A methionine on one strand of the target, a CYTH domain-containing protein, lay beneath the second helix of a 64-residue minibinder, where neighbouring binder side chains gathered around it. Nearby, the site offered a pair of tyrosines, a glycine-containing turn and a positively charged loop.

Target sequence: MPTNIEIKARVKNLELLLEKARSISGSQGTRLEQEDVFFNSPNGRLKLRIENEGASGKLIYYTRNDISGPKQSDYTYTIVQNPKDLKETLRLALGVRGIVKKVRQLFMVGQTRVHVDSVEGLGNFMELEVCMRKGQEMSEGTAIAEELMKDLGISDSDLVVCAYMDLLDAKNNKN

Starting binder sequence: SPYLEWLKERYAHLMTREEAAQMYASERRAARAAAGDGSDGTAEDIREARRVSPEEYERVLNAV

Structure prediction before any mutation:
């Protein structure tokens, strides 16, 4: 089963986080412009990720537990040659729940993807995705995530339990 | 190759070919740091991973 251990957190000091991420990764990072289109799905979560104004696309199915600490996320995806046409096809078939637009800086630290995100309409966040190897104990993945939280200065009070789409829904409904 | 053996122990279909190469190099950098080795072998590790052709990479993706 494809598996990540993931966390998400709010970011108070963006430049400090970026400095730490550059230092521990030994890298300047990779900038990604992502548009994630979420569709209404009867099972799990379904999104089409369009990157760099349509240069690439992925159709992603995933599930996750809604807890604040490191958590297991199972997902699969397929690469999409024509994301614009697929977006319209799925919109007609399923309807669009919403769209999350972000600029992401990606860093690799060991087996972990470190994301530093600027999310349109929400502000700054970070995510860790520990990419589990086959047969690796989940507790080892949790320990990796927790050590990186310490190294990056992420406290438990910064943690977020829900997806960006949930946060956007909550914000929009408070009017 | 050491990269191909590494790749067989990962969920390669969850990474693009370039992402896999970067992750491989990242893990080896972390291992060198943990062993007290101050050398930076990242460029060499990426070159090793890139020797695996797109066709070979797809074959690993399809192995069960």
């Amino acid at each position: 089963m494809p598996t990540n251990i993931e966390i998400k957190a709010r970011v108070k000091n963006l430049e400090l986080l970026l400095e730490k991420a550059r230092s521990i990764s030994g890298s300047q990072g990779t900038r990604l412009e992502q548009e994630d289109v979420f569709f209404n799905s009867p099972n799990g979560r379904l999104k089409l990720r369009i990157e760099n104004e349509g240069a690439s696309g992925k159709l992603i199915y995933y599930t996750r537990n809604d807890i604040s600490g490191p958590k297991q996320s199972d997902y699969t995806y397929t690469i999409v040659q024509n994301p614009k046409d697929l977006k319209e096809t799925l919109r007609l078939a399923l309807g669009v729940r919403g769209i999350v637009k972000k600029v992401r800086q990606l860093f690799m630290v060991g087996q972990t993807r470190v994301h530093v995100d600027s999310v349109e309409g929400l502000g700054n966040f970070m995510e860790l995705e520990v990419c589990m190897r086959k047969g690796q104990e989940m507790s080892e993945g949790t320990a990796i995530a927790e050590e990186l939280m310490k190294d990056l200065g992420i406290s438990d009070s910064d943690l977020v339990v829900c997806a960006y789409m949930d946060l956007l829904d909550a914000k929009n409904n408070k009017n | 190759s050491p990269y191909l053996e590494w790749l067989k122990e990962r969920y390669a279909h969850l990474m693009t070919r370039e992402e896999a190469a970067q992750m491989y190099a990242s893990e080896r950098r972390a291992a060198r740091a943990a062993a007290g080795d101050g050398s930076d072998g990242t460029a060499e590790d990426i070159r090793e991973a890139r020797r695996v052709s797109p066709e070979e990479y797809e074959r690993v993706l399809n192995a069960v």

That methionine was target M108, covered by binder Q22, M23 and S26. The binder's first helix ended against target R133 and K134, and the loop between its helices crossed target P2, Y75 and Y77. All structures and outcomes here were computed, and none was measured in an experiment.

Round 1 applied M23E to the starting design, and predicted affinity was compromised. Binder M23, in the second helix, had rested against target M108, Q111 and C131, whereas the glutamate variant could not be placed reliably. Methionine is flexible and nonpolar, a natural partner for the two sulfur-containing residues there, and the likely cost was pushing a charge into that patch.

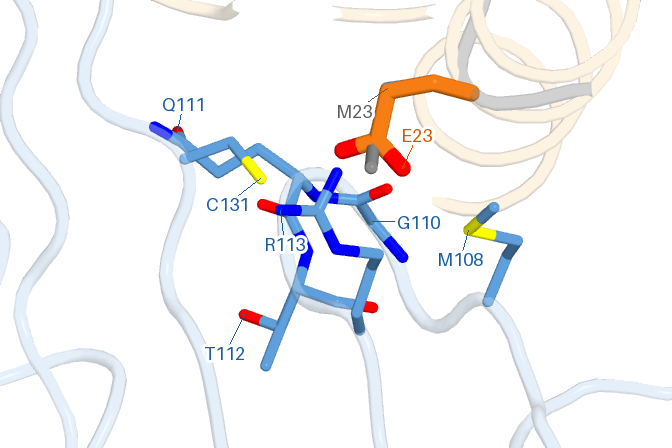
M23E laid onto the earlier pose, with the old side chain gray, the new one orange and target residues, including M108, Q111 and C131, blue. Throughout, dashed lines are the polar contacts of just the one model drawn; the discussion ignores those that don't recur across predictions.

Round 2 tried E9M, which was predicted to bind worse than the best design so far, still the starting sequence. Binder E9, near the end of the first helix, had shared a backbone-to-backbone hydrogen bond with target K134. With methionine, no dependable binding arrangement emerged. That bond needs no particular side chain, so the loss may instead reflect removing a negative charge near the target's basic loop.

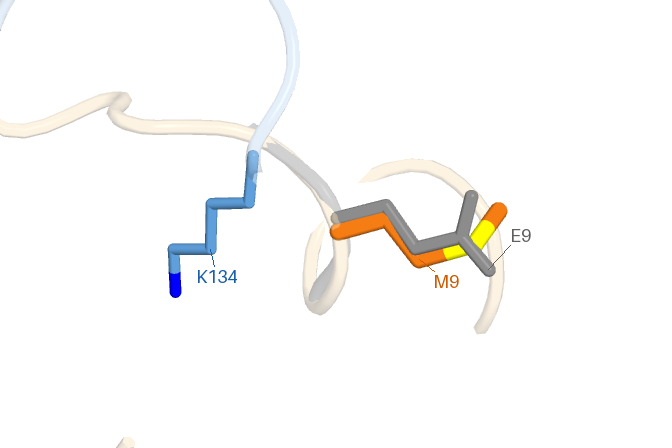
E9M overlaid on the earlier pose beside target K134.

Round 3 introduced R10Q, and the computed verdict was an impaired binder. Binder R10, in the first helix, had leaned on target R133, and the glutamine variant's position was uncertain. Separating two positive charges might seem helpful, but a shorter, polar side chain perhaps gave up the packing that arginine's long stem supplied.

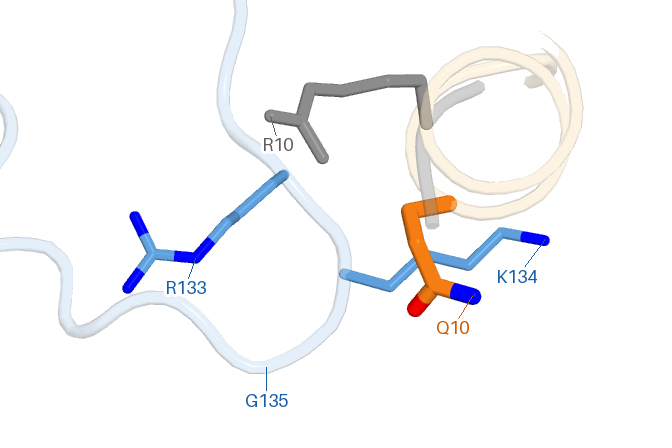
R10Q superimposed on the earlier pose near target R133, K134 and G135.

In round 4, E9L lowered predicted affinity. The model no longer settled on a pose, leaving the backbone bond from binder position 9 to target K134 unconfirmed. Leucine and methionine both suit helices, so their shared result pointed more toward the lost acidic group than toward a damaged helix.

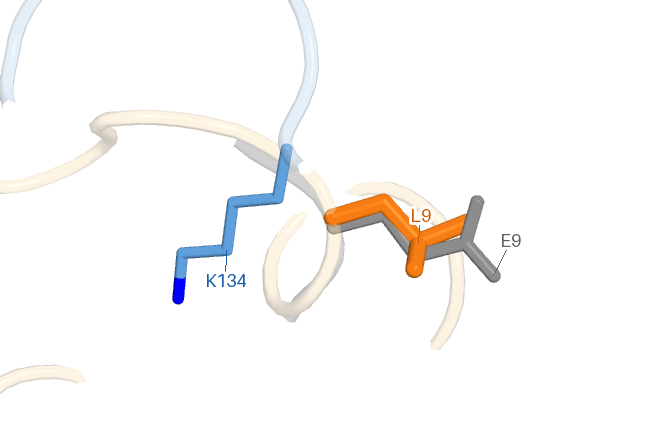
E9L laid onto the earlier pose next to target K134.

Round 5 combined E9R, Y11L and Q22Y, and modelled binding was worse than for the best design so far. Besides the bond at E9, the edits involved binder Y11, a loop residue that had touched target M1, P2 and K134 and hydrogen-bonded to the M1 backbone, and binder Q22, which had lain on target M108. No trustworthy complex was obtained. Charge reversal, a lost hydroxyl or added bulk could each have contributed.

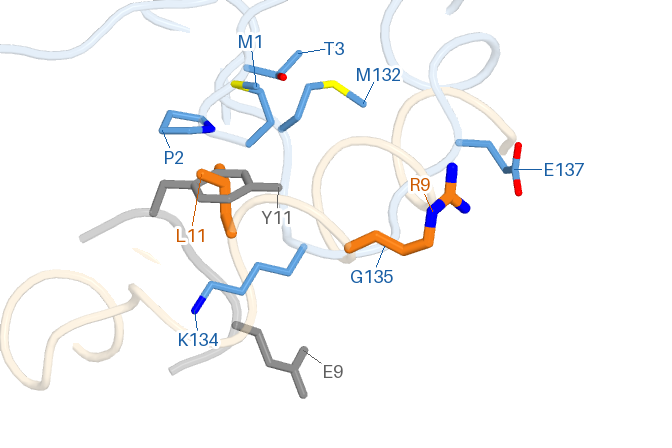
Y11L and E9R overlaid on the earlier pose, with target residues including M1, P2 and K134.

For H13E, in round 6, the prediction was an impaired binder. Binder H13 had sat in the loop against target P2, and the variant had no well-defined placement. A histidine ring can lie against a proline ring, a fit that a charged glutamate probably could not reproduce.

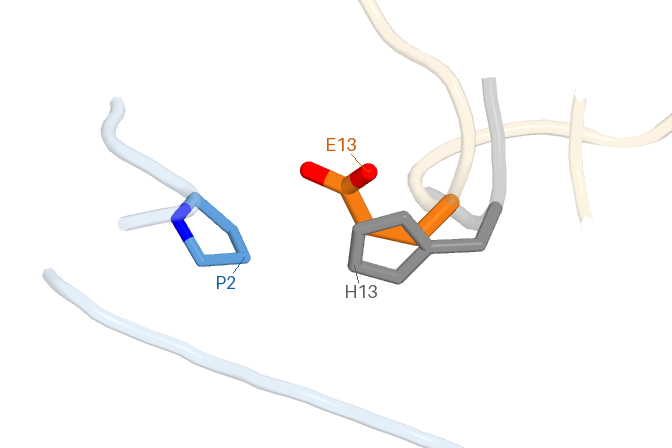
H13E superimposed on the earlier pose beside target P2.

Round 7 brought together A12P, L14G and E27A, and expected affinity fell. Binder A12 had made no steady contact, but L14 had nestled against target P2, Y75 and Y77, and binder E27 against target G110 and Q111. The variant could not be positioned with confidence. Two contacting side chains had been cut back and the loop's flexibility altered, so no single edit could be blamed. The starting design remained the best.

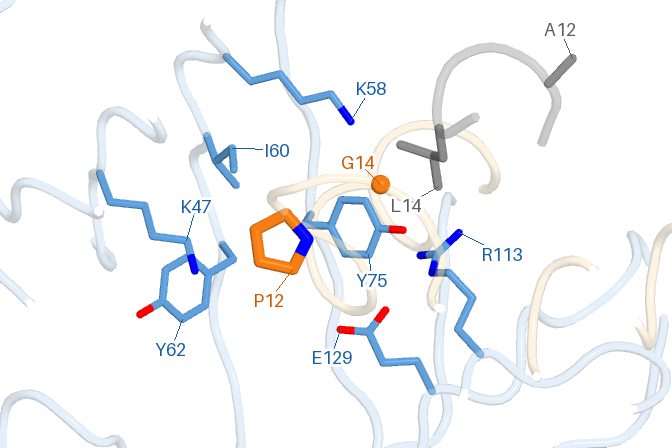
L14G and A12P laid onto the earlier pose, with target residues including K58, I60 and Y75.

Round 8 made E9D, A12G and A30R, and the variant was predicted to bind better than the best design so far. Binder D9 kept both the negative charge and the backbone bond to target K134. G12 brushed target P2, Y75 and Y77, where alanine had lacked a steady partner. In the second helix, A30 had only grazed target G110, whereas the longer R30 lay against V109. Binder S26 stopped packing against G110 but kept its hydrogen bond there. Arginine's reach or a more pliable loop may have helped, though neither was tested alone. All three edits were carried forward.

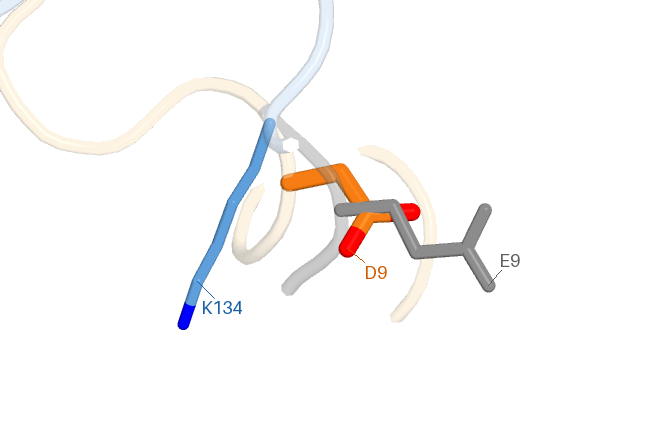
E9D beside target K134.

Round 9 tested S26Q on this new background, and the computed verdict was a severely impaired binder. Binder S26 had fitted against target M108 while hydrogen-bonding to the backbones of M108 and G110. Glutamine left the pose unresolved. It can form hydrogen bonds too, but it was probably too long for a place where the helix ran so close to the target's main chain.

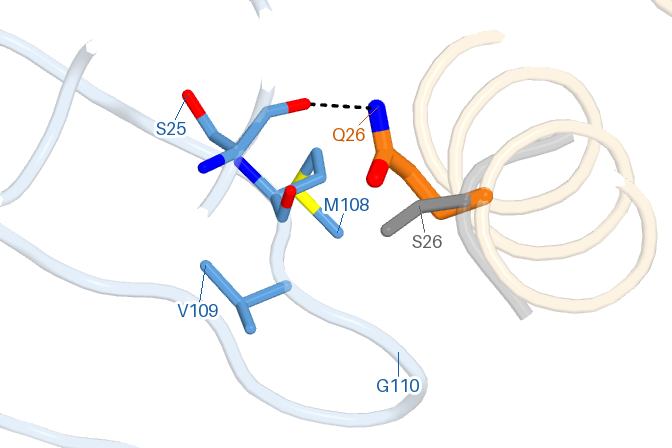
S26Q with target S25, M108, V109 and G110.

With E27L, in round 10, predicted affinity was heavily compromised. Binder E27 had lain against target G110 and Q111, and the leucine variant found no reliable placement. A turn with exposed backbone and a glutamine makes a polar surface, which plausibly suited a carboxylate better than a branched hydrocarbon.

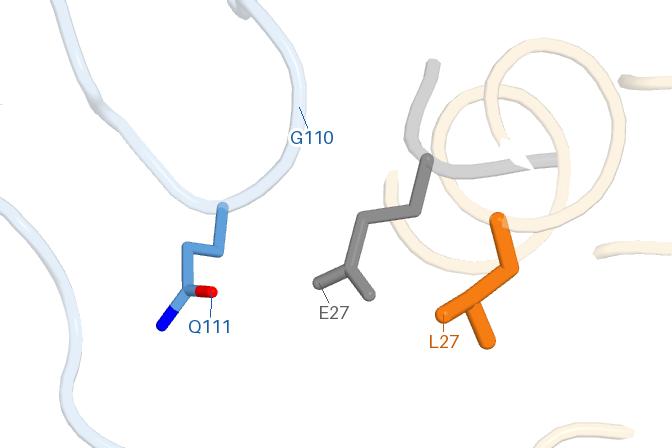
E27L overlaid on the earlier pose near target G110 and Q111.

Round 11 tried S26Y, which was expected to bind far worse than the best design so far. Serine's close fit with target M108 and G110 gave way to an uncertain complex. Tyrosine and glutamine differ chemically but are both much larger than serine, which suggested that space was the limit at binder position 26.

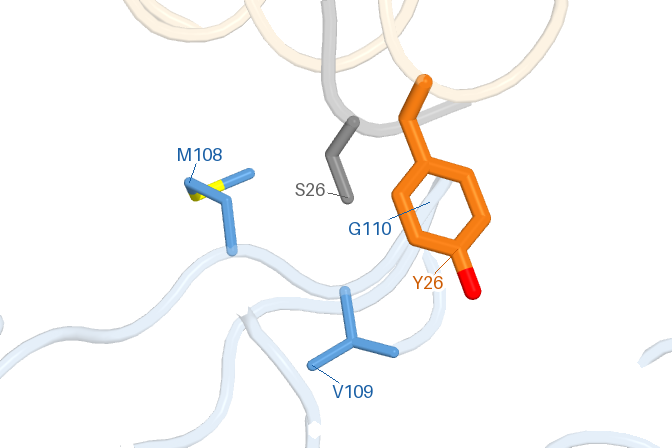
S26Y with target M108, V109 and G110.

Round 12 introduced R10M, and the prediction was an improved binder. Binder R10 had packed against target R133 at the price of holding like charges together. M10 kept that packing and also reached target C131, while binder E27 gained a salt bridge to R133. Glutamine had also removed the charge in round 3, on the earlier background, without benefit. The likely lesson was to relieve the repulsion while keeping a long nonpolar surface in contact. R10M was retained.

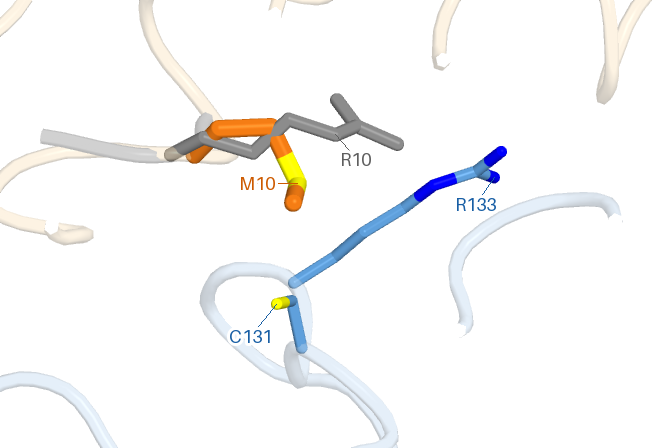
R10M beside target C131 and R133.

In round 13, Y11K improved predicted affinity. Although binder Y11 had been well engaged in the starting design, by now it only skimmed target P2, and lysine did the same. The contacts did not explain the gain. Y11K became part of the best design so far.

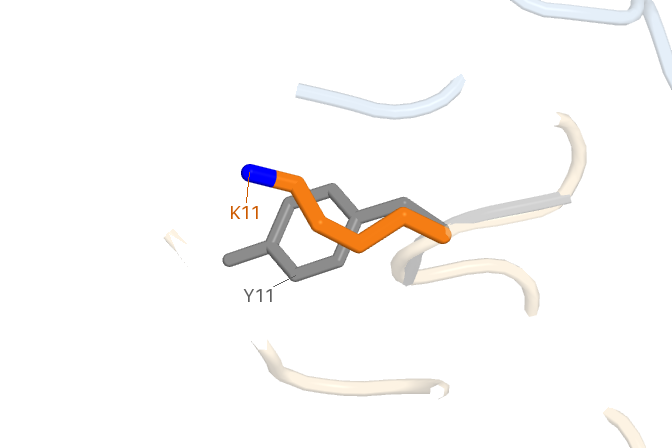
Y11K, with no target residue close enough to be drawn.

Round 14 combined D9V, L14W and E27Y, and relative to the best design so far, modelled binding was far worse. Binder V9 preserved the backbone bond to target K134 and added packing against R133. W14, like leucine before it, contacted target K58, I60, Y75 and Y77 and bonded through its backbone to Y75, and it added a backbone bond to R113. Y27 still touched target G110 but lost Q111 and the salt bridge to R133. Elsewhere, binder H13 lost its backbone bond to target Y77, and binder E19 its salt bridge to target R113. The missing polar links may have outweighed the new contacts, but each edit's share was unknown.

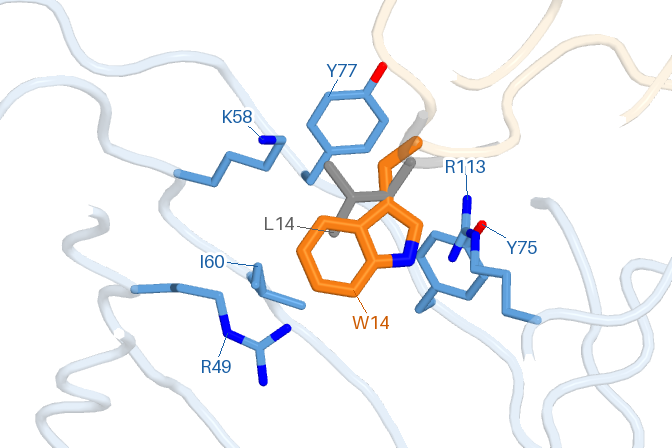
L14W among target R49, K58, I60, Y75, Y77 and R113.

Round 15 made L14G, E27R and R29E, and the computed verdict was a greatly impaired binder. Binder L14 had occupied the tyrosine patch, E27 had paired with target R133, and R29, in the second helix, had hydrogen-bonded to the backbone of target S25. No convincing pose remained. Glycine has no side chain to pack, arginine would face a like charge, and glutamate cannot donate hydrogen bonds as arginine does, so any of them might have mattered.

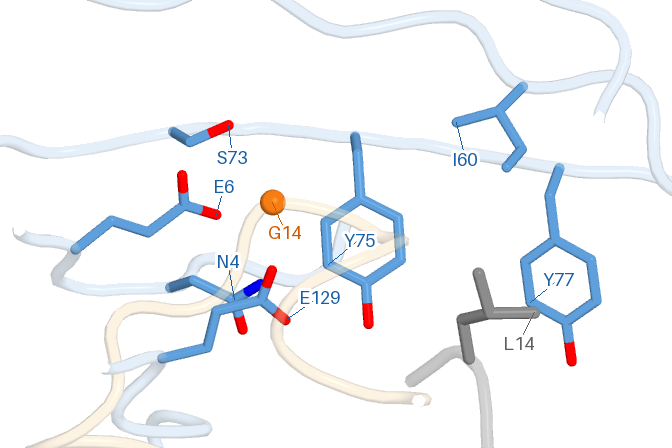
L14G laid onto the earlier pose, with target residues including I60, Y75 and Y77.

With E19P, in round 16, expected affinity dropped sharply. Binder E19, early in the second helix, had lain across target L106 and M108 and formed a salt bridge with R113. Proline made only glancing contact with M108. Binder H13 gained hydrogen bonds to target N4 and R113, but the backbone bonds from binder D9, H13 and L14 to target K134, Y77 and Y75, respectively, disappeared. Proline lacks both the charge and a backbone NH, and it apparently shifted the interface well beyond its own position.

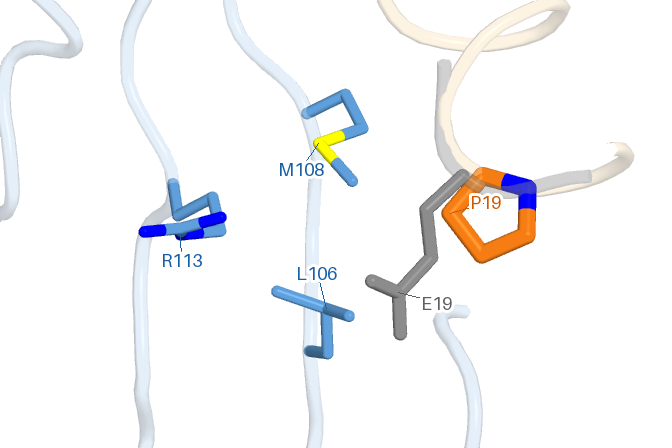
E19P with target L106, M108 and R113.

Round 17 tried G12Q, L14H and M23S, a variant predicted to bind far worse than the best design so far. Where binder G12 had made only light contact, Q12 packed against target P2 and bonded to the M132 backbone. H14 kept only target Y77 of leucine's partners. S23 still met target M108 and bonded to the G110 backbone, but no longer reached Q111 or C131. Binder M10 and M15 gained packing against target Q111 and M108, respectively. Binder H13 left target P2 and traded its backbone bond to Y77 for one to R113, and binder D9 lost its bond to target K134. Reduced nonpolar coverage at positions 14 and 23 was a plausible cause, though the edits were not separated.

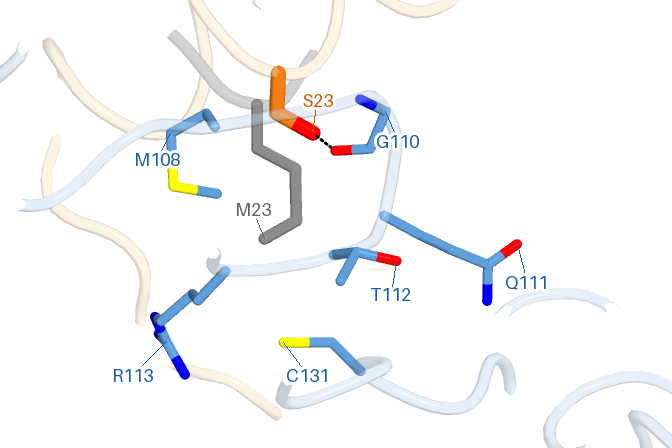
M23S with target residues including M108, G110, Q111 and C131.

The best design overall was the one from round 13, carrying E9D, R10M, Y11K, A12G and A30R. It was predicted to bind far better than the start, and its interface was modelled with confidence.

Final binder sequence: SPYLEWLKDMKGHLMTREEAAQMYASERRRARAAAGDGSDGTAEDIREARRVSPEEYERVLNAV

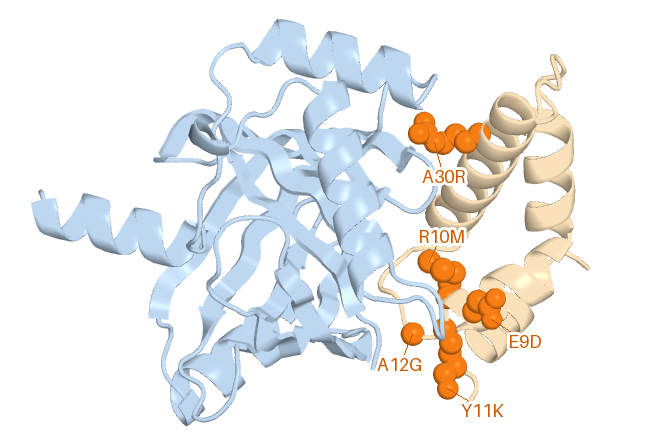
The whole final complex, with the target pale blue, the binder pale orange and the side chains that differ from the start as orange spheres.

Against this target, the predictions favored a second helix fitted closely over target M108. It used a flexible nonpolar methionine at binder position 23, a small serine at 26 to reach the target backbone, and glutamates at 19 and 27 to pair with target R113 and R133. Arginines at binder positions 29 and 30 extended the contact to target S25 and V109, though neither was tested alone. In the binder's loop, the favored design placed histidine at 13 against target P2 and leucine at 14 against target K58, I60, Y75 and Y77, with lysine at 11 and glycine at 12 hardly in contact. In the first helix, it had an acidic residue at 9, bonded through its backbone to target K134, and a long uncharged methionine at 10 against target C131 and R133.

The predictions disfavored glutamate at binder positions 13 and 23, bulk at 26, proline at 19, glutamine at 10, and nonpolar replacements for the acids at 9 and 27. Every variant that replaced L14 also ranked lower, although each carried other edits as well.